Interviewer: The target is UPF0342 protein BRLA_c008980 from Brevibacillus: MNYDKAHELARAIKDSDEYKAFLAAQQNVSADPEASRMLADFRQKQFELQMKQMSGQEVGQADMEQIQKLYETVQLHQEIRKVLEAERVLGQIMEDVNRIIAEPLQVLYGIEN

The starting design is a 72-residue minibinder: ETMNLEEIFRAFRRRKARFDRVRREVAAERDRGRRRILQALAALYAGEINFFHTRDFLIYLNTQNEERRRNQ

In silico complex, binder last:
Amino acid sequence: MNYDKAHELARAIKDSDEYKAFLAAQQNVSADPEASRMLADFRQKQFELQMKQMSGQEVGQADMEQIQKLYETVQLHQEIRKVLEAERVLGQIMEDVNRIIAEPLQVLYGIEN
Amino acid sequence: ETMNLEEIFRAFRRRKARFDRVRREVAAERDRGRRRILQALAALYAGEINFFHTRDFLIYLNTQNEERRRNQ
């Protein structure tokens, strides 16, 4: 198999405005210890909720209220808002790339989308 | 891009079910080469779960936050 197309894809992602925006925003947050801690607290709650869902546990109203409160708090920081928006956009790109790459493997194993 | 909470969790459960299916196929596959391919597919689905959860949760949370600000 020729890997040129895979390298071209990686270059396109790295050169994209979306990737550059994420990198710049993350660097700005990393330079601010308070912003870094606040974002880390929000990320920890996201991870906890994801782990509950992966284990089959229900995510309750209290869980949703807690993460909503953390989200409201971190949204007060402009640099954190930039990181979260950049992550959302880059995440969409990566989800699309993953779907495209996964399709031929899904066909081999009869796994539906 | 607005989704209610039930739609978000239903979409997550669909992706998790697909991921769990592939995980079971990895466990059942005896051929090393085929198992490696299935493991690669499982990794792609794990990535989809992570990006989907982060993206859709952030959209939902932002929508709720804007609604709360308007009602204050």

How does it sit?

Designer: Two binder helices lie against a mostly helical site. The first meets target Gln53, Met54 and Met64, while the second reaches from target Tyr109 to Tyr71. These structures and all the binding effects, however plausible, are computed rather than measured.

Interviewer: Take the binder's second helix. What does glutamine in place of Asn50 do?

Designer: Computed binding holds level. The longer amide turns a glancing contact with target Gln50 into a hydrogen bond, but the start remains the running best.

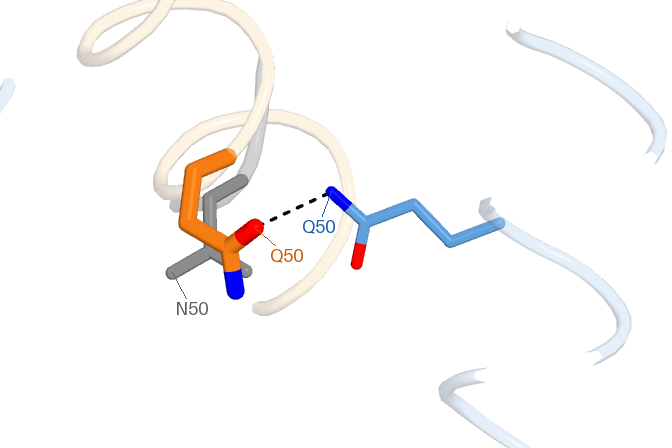
Glutamine in place of Asn50 beside target Gln50, with the old side chain gray, the new orange and target residues blue. Only one of the repeated predictions is pictured each time, with dashes for its possible hydrogen bonds; only those that persist from model to model count as bonds in the text.

Interviewer: And glutamate in place of Leu38?

Designer: A large predicted loss. Leucine rests against target Tyr109, and the mutant has no reliable pose. A charge probably suits that aromatic surface poorly.

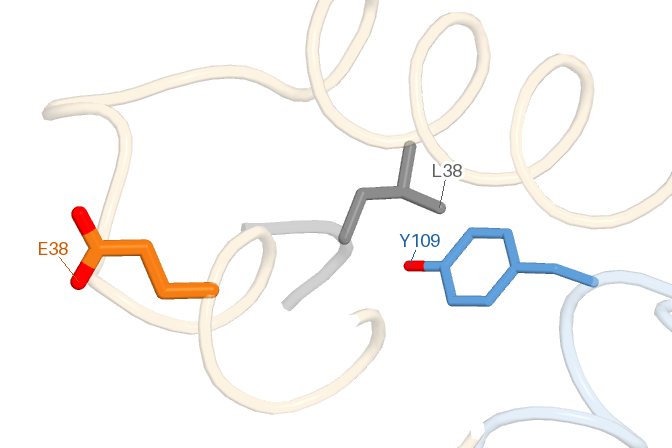
Glutamate in place of Leu38, overlaid on the earlier pose, with target Tyr109.

Interviewer: Valine in place of Asn65, late in that helix?

Designer: It ranks about the same. Valine keeps target Tyr71 and adds Glu72, while binder Asn62 loses its hydrogen bond to that tyrosine, perhaps an even trade.

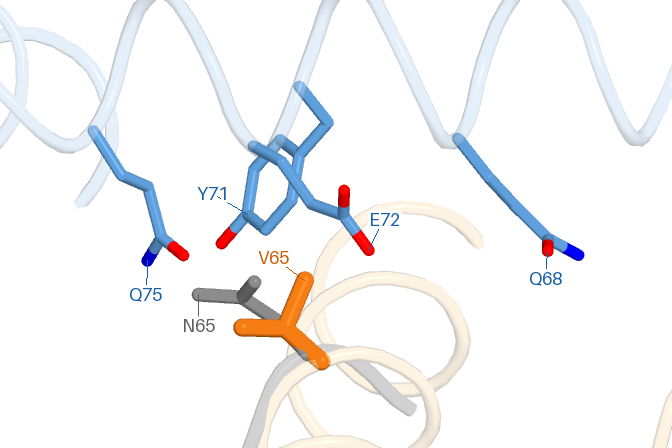
Valine in place of Asn65, with target Tyr71 and Glu72.

Interviewer: What about glutamate in place of Arg21, with tyrosine in place of Phe51?

Designer: No real predicted change. Tyrosine keeps target Met94, adds Gly91 and Glu95, and hydrogen-bonds to Asn98. Binder positions 18, 21 and 45, however, let go of target Ile111.

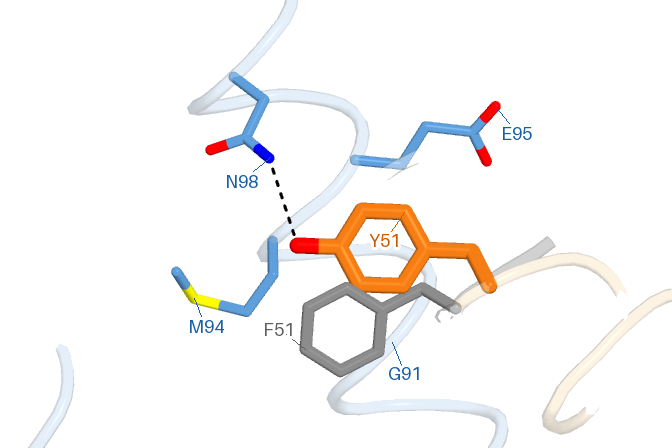
Tyrosine in place of Phe51, with target Gly91, Met94, Glu95 and Asn98.

Interviewer: Tyrosine in place of Arg55?

Designer: This mutant ranks level with the running best. The salt bridge to target Glu95 goes, but tyrosine still hydrogen-bonds to target Gln92 and also leans on Arg88.

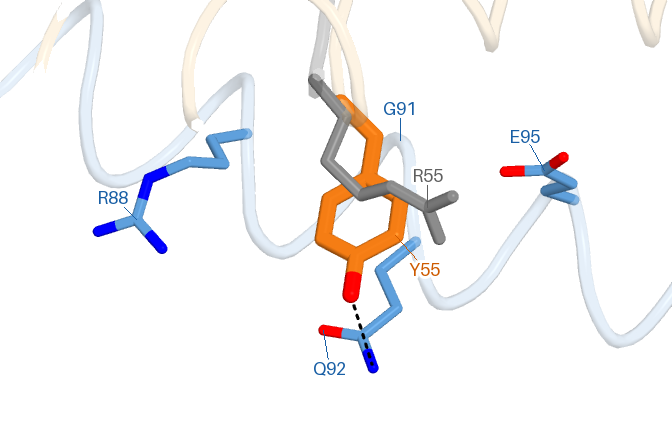
Tyrosine in place of Arg55, with target Arg88, Gln92 and Glu95.

Interviewer: Threonine in place of His53, plus leucine in place of Phe57?

Designer: Computed binding hardly moves. Histidine's hydrogen bond to target Gln53 disappears, and leucine only grazes target Met64, where phenylalanine packs. The thinner contacts don't explain the tie.

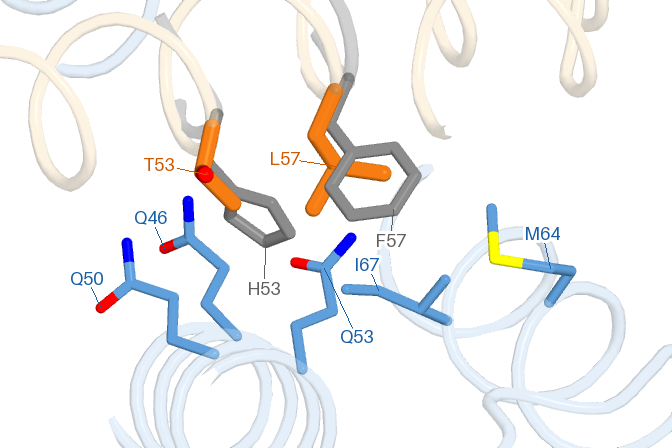
Threonine in place of His53 and leucine in place of Phe57, with target Gln53 and Met64.

Interviewer: On the first helix, leucine in place of Lys16 and asparagine in place of Arg18?

Designer: That ranks worse, with no dependable pose. In the running best, lysine lies against target Gln53 and hydrogen-bonds to the Met54 backbone, while arginine meets target Ile111 and Asn113. Leucine's side chain cannot hydrogen-bond, but either swap could be responsible.

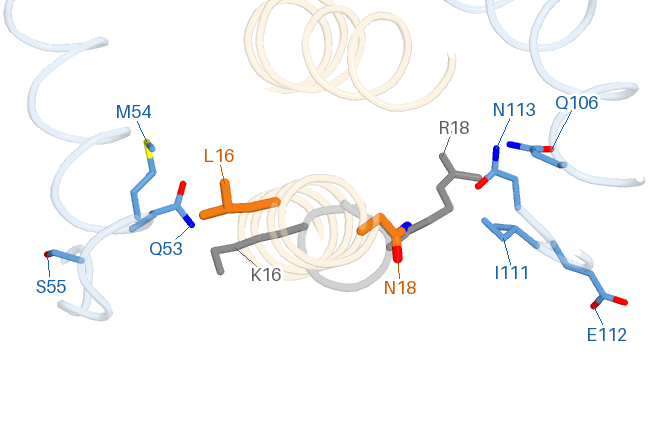
Leucine in place of Lys16 and asparagine in place of Arg18, with target Gln53, Met54, Ile111 and Asn113.

Interviewer: Phenylalanine in place of Ile8, with arginine in place of Asn65?

Designer: A large predicted gain, and this mutant becomes the running best. Isoleucine has no steady partner, whereas the larger ring reaches target Met64, plausibly burying hydrophobic surface. Arginine keeps target Tyr71 and adds Glu72, whose opposite charge may suit it. Valine meets those same residues without a gain, and neither swap can take the credit alone.

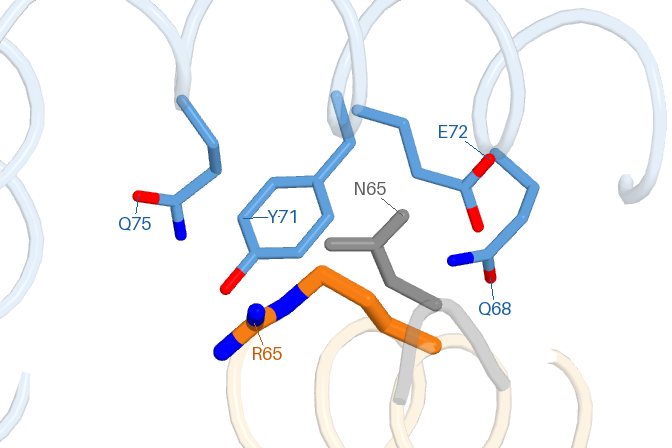
Arginine in place of Asn65, with target Tyr71 and Glu72.

Interviewer: From there, arginine in place of Lys16 and valine in place of Arg18?

Designer: Computed binding goes down sharply. Binder position 16 leaves target Met54, as do binder Phe12 and Phe19, and valine only skims Arg18's old partner, target Asn113. Uncovering the methionine may be the cost.

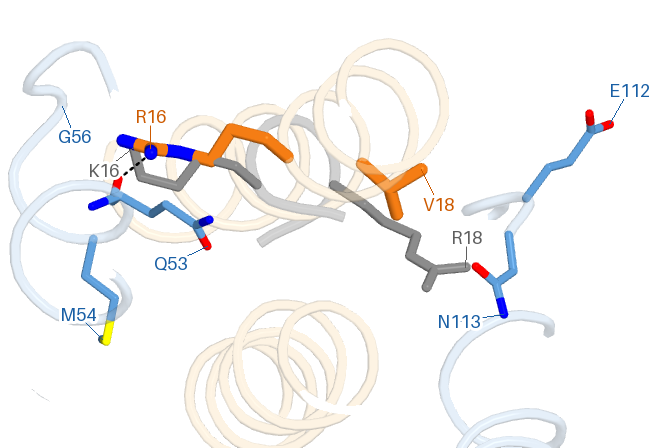
Arginine in place of Lys16 and valine in place of Arg18, with target Gln53, Met54 and Asn113.

Interviewer: Tyrosine in place of Ile49 and methionine in place of Phe52, midway along the second helix?

Designer: The pair ranks far worse. Methionine picks up target Glu95, but tyrosine gives up isoleucine's packing against target Met54, and binder Phe19 loses it too. That again suggests this hydrophobic patch matters.

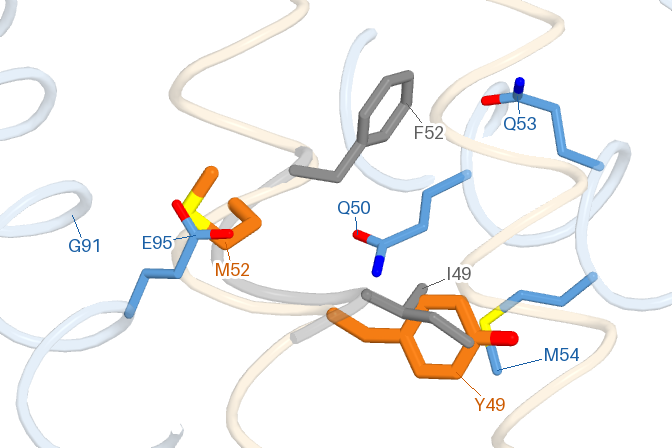
Tyrosine in place of Ile49 and methionine in place of Phe52, with target Gln50, Met54 and Glu95.

Interviewer: How does aspartate in place of Arg55 fare?

Designer: It brings a large predicted loss and an uncertain pose. Arginine lies over target Gly91 and hydrogen-bonds to Gln92. Aspartate may be too short for that, and nearby target Glu95 could repel it.

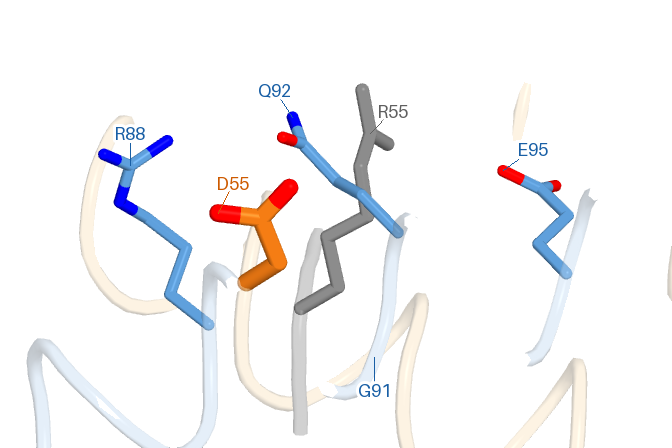
Aspartate in place of Arg55, with target Gly91, Gln92 and Glu95.

Interviewer: Arginine in place of Tyr60?

Designer: Computed binding goes far down, and no trustworthy pose emerges. Tyrosine's ring covers target Met64, a nonpolar side chain that probably prefers it to a charged group.

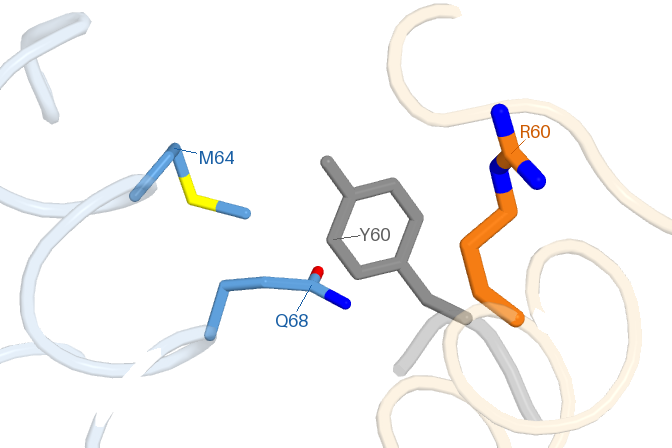
Arginine in place of Tyr60, with target Met64 and Gln68.

Interviewer: Tyrosine in place of Thr54, together with leucine in place of Phe57?

Designer: This ranks far worse, also without a settled pose. Threonine sits against target Glu87, and phenylalanine against target Phe42, Gln46, Leu49 and Ile67. Since leucine is tolerated in an earlier pairing, crowding by tyrosine is the likelier cause, though unproven.

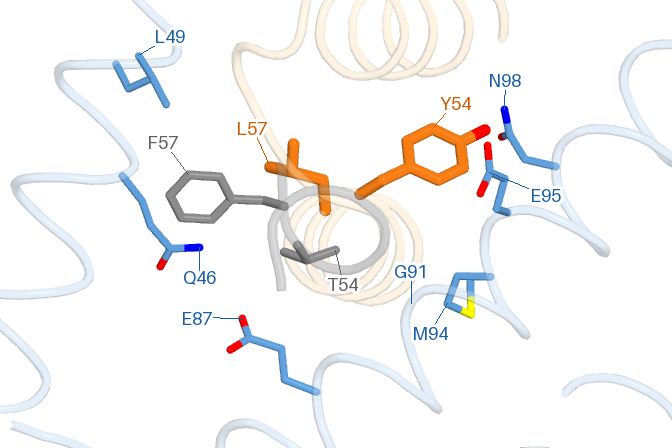
Tyrosine in place of Thr54 and leucine in place of Phe57, overlaid on the earlier pose, with target Gln46, Leu49 and Glu87.

Interviewer: Proline in place of Arg65?

Designer: The predicted loss is large. Packing against target Tyr71 and Glu72 vanishes, and the distant binder Phe12 and Phe19 leave target Met54. Proline lacks the backbone hydrogen a helix needs, so it may distort the whole fit.

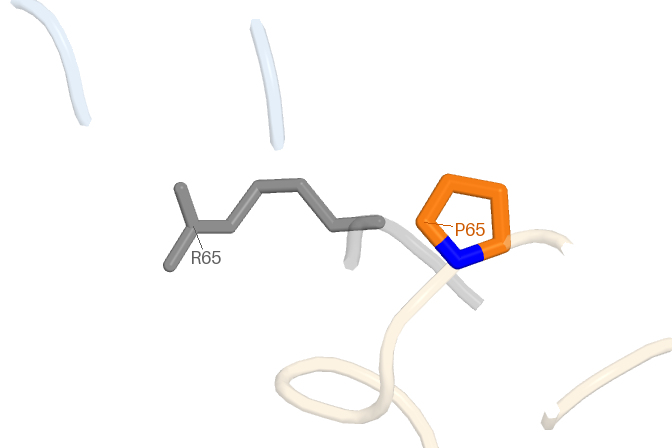
Proline in place of Arg65, with the old binder laid onto the new pose.

Interviewer: What about tyrosine in place of Arg55 on this running best?

Designer: Here it ranks far worse. Tyrosine meets target Arg88 and keeps the hydrogen bond to Gln92, but loses arginine's packing against target Gly91 and Gln92. The same swap is neutral on the starting design, so its effect appears to depend on the rest of the binder.

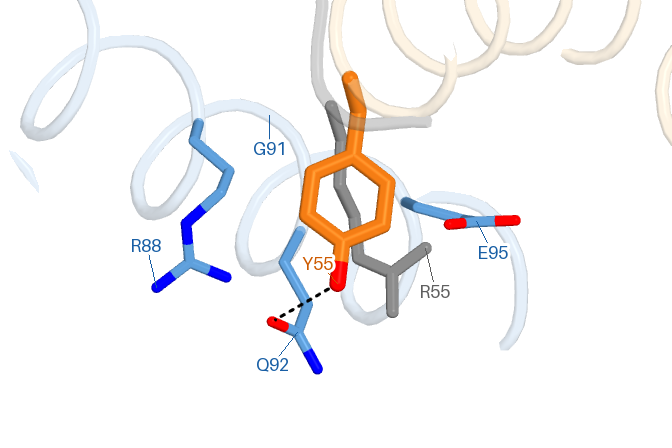
Tyrosine in place of Arg55, with target Arg88, Gly91 and Gln92.

Interviewer: Threonine in place of Phe51 and glutamate in place of Asn62?

Designer: Computed binding is essentially unchanged. Threonine trades the ring's contacts with target Met94, Glu95 and Asn98 for Gly91. Glutamate hydrogen-bonds to target Tyr71, which asparagine only brushes, and that may compensate.

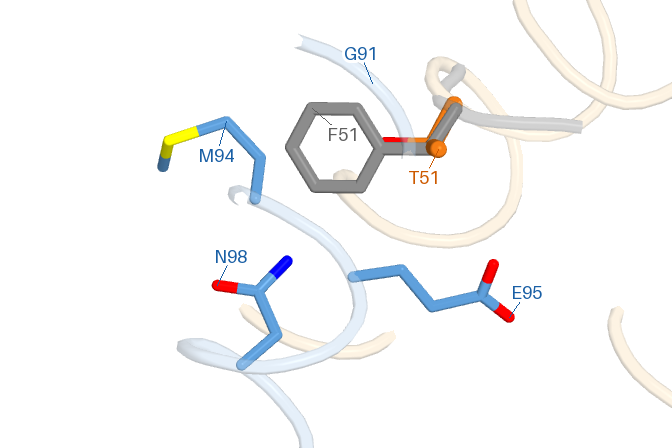
Threonine in place of Phe51, with target Gly91, Met94, Glu95 and Asn98.

Interviewer: Glycine in place of Phe52?

Designer: A predicted gain, carried into the running best. Phenylalanine merely grazes target Gln53, and glycine scarcely meets target Glu95. Elsewhere, binder Glu48 gains target Asn98 and Arg99, and binder Phe8 reaches target Leu49, though some other contacts go. Removing the bulky ring may let its neighbors settle, despite glycine's usual cost in a helix.

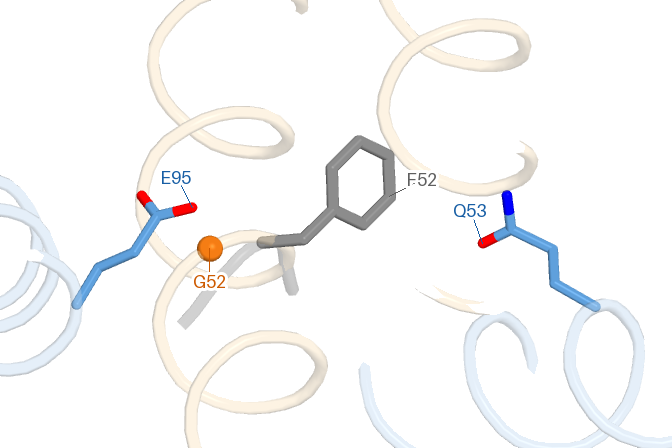
Glycine in place of Phe52, with target Gln53 and Glu95.

Interviewer: And leucine in place of Phe57 by itself?

Designer: Computed binding goes up, making this the running best. Leucine keeps target Gln46 and Leu49 but releases Phe42 and Ile67. Binder Glu1 gains a salt bridge to target Arg88, and binder Phe8 reaches target Gln53. The smaller side chain may ease the fit in this setting, although neither earlier pairing shows a gain.

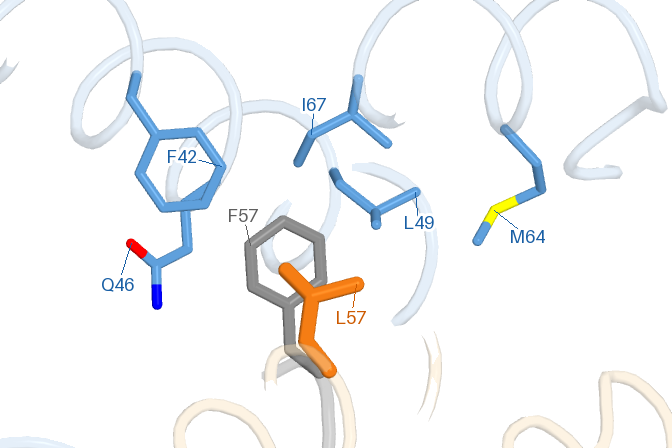
Leucine in place of Phe57, with target Phe42, Gln46, Leu49 and Ile67.

Interviewer: Methionine in place of Glu25, with glutamate in place of Asn62?

Designer: The ranking stays about the same, so neither is kept. Methionine gives an unengaged first-helix position a contact with target Ile111, and glutamate firms a faint contact with target Tyr71 into a hydrogen bond. Added contacts need not bring a predicted gain.

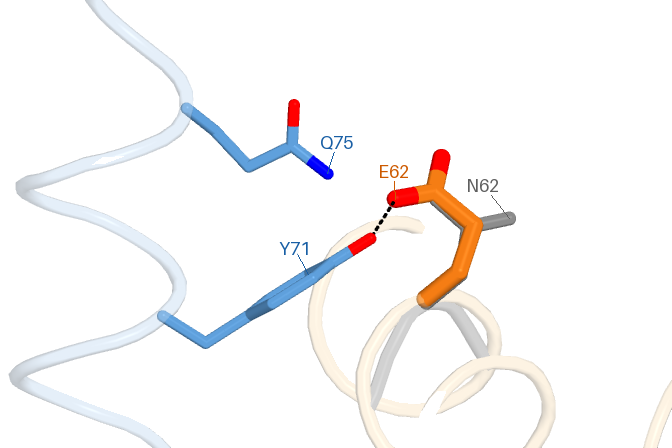
Glutamate in place of Asn62, with target Tyr71 and Gln75.

Interviewer: Which design ranks best overall?

Designer: This one, which ranks far better than the start: ETMNLEEFFRAFRRRKARFDRVRREVAAERDRGRRRILQALAALYAGEINFGHTRDLLIYLNTQREERRRNQ

It carries phenylalanine in place of Ile8, glycine in place of Phe52, leucine in place of Phe57 and arginine in place of Asn65. Its interface is predicted with confidence.

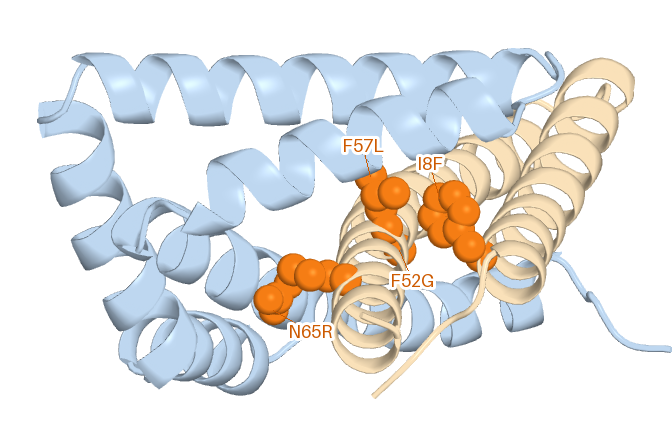
The final complex, target pale blue and binder pale orange, with side chains that differ from the start as orange spheres.

Interviewer: So what does this target want from a binder?

Designer: The predictions favor nonpolar cover for two target methionines: binder Phe8 and Tyr60 on Met64, and binder Phe12, Phe19, Ile49 and the long Lys16 side chain on Met54. They also favor hydrophobic Leu38 against target Tyr109, and long, positive side chains at binder 55 and 65, against target Gln92 and against Tyr71 and Glu72 respectively. Midway along the second helix they lean toward less bulk, with Gly52, Leu57 and probably Thr54, while position 51 appears tolerant.

They disfavor acids at binder 38 or 55, arginine at 60, proline at 65 and swaps that uncover target Met54. They also caution against assuming that a swap tolerated on one design, like tyrosine at 55, will suit the next.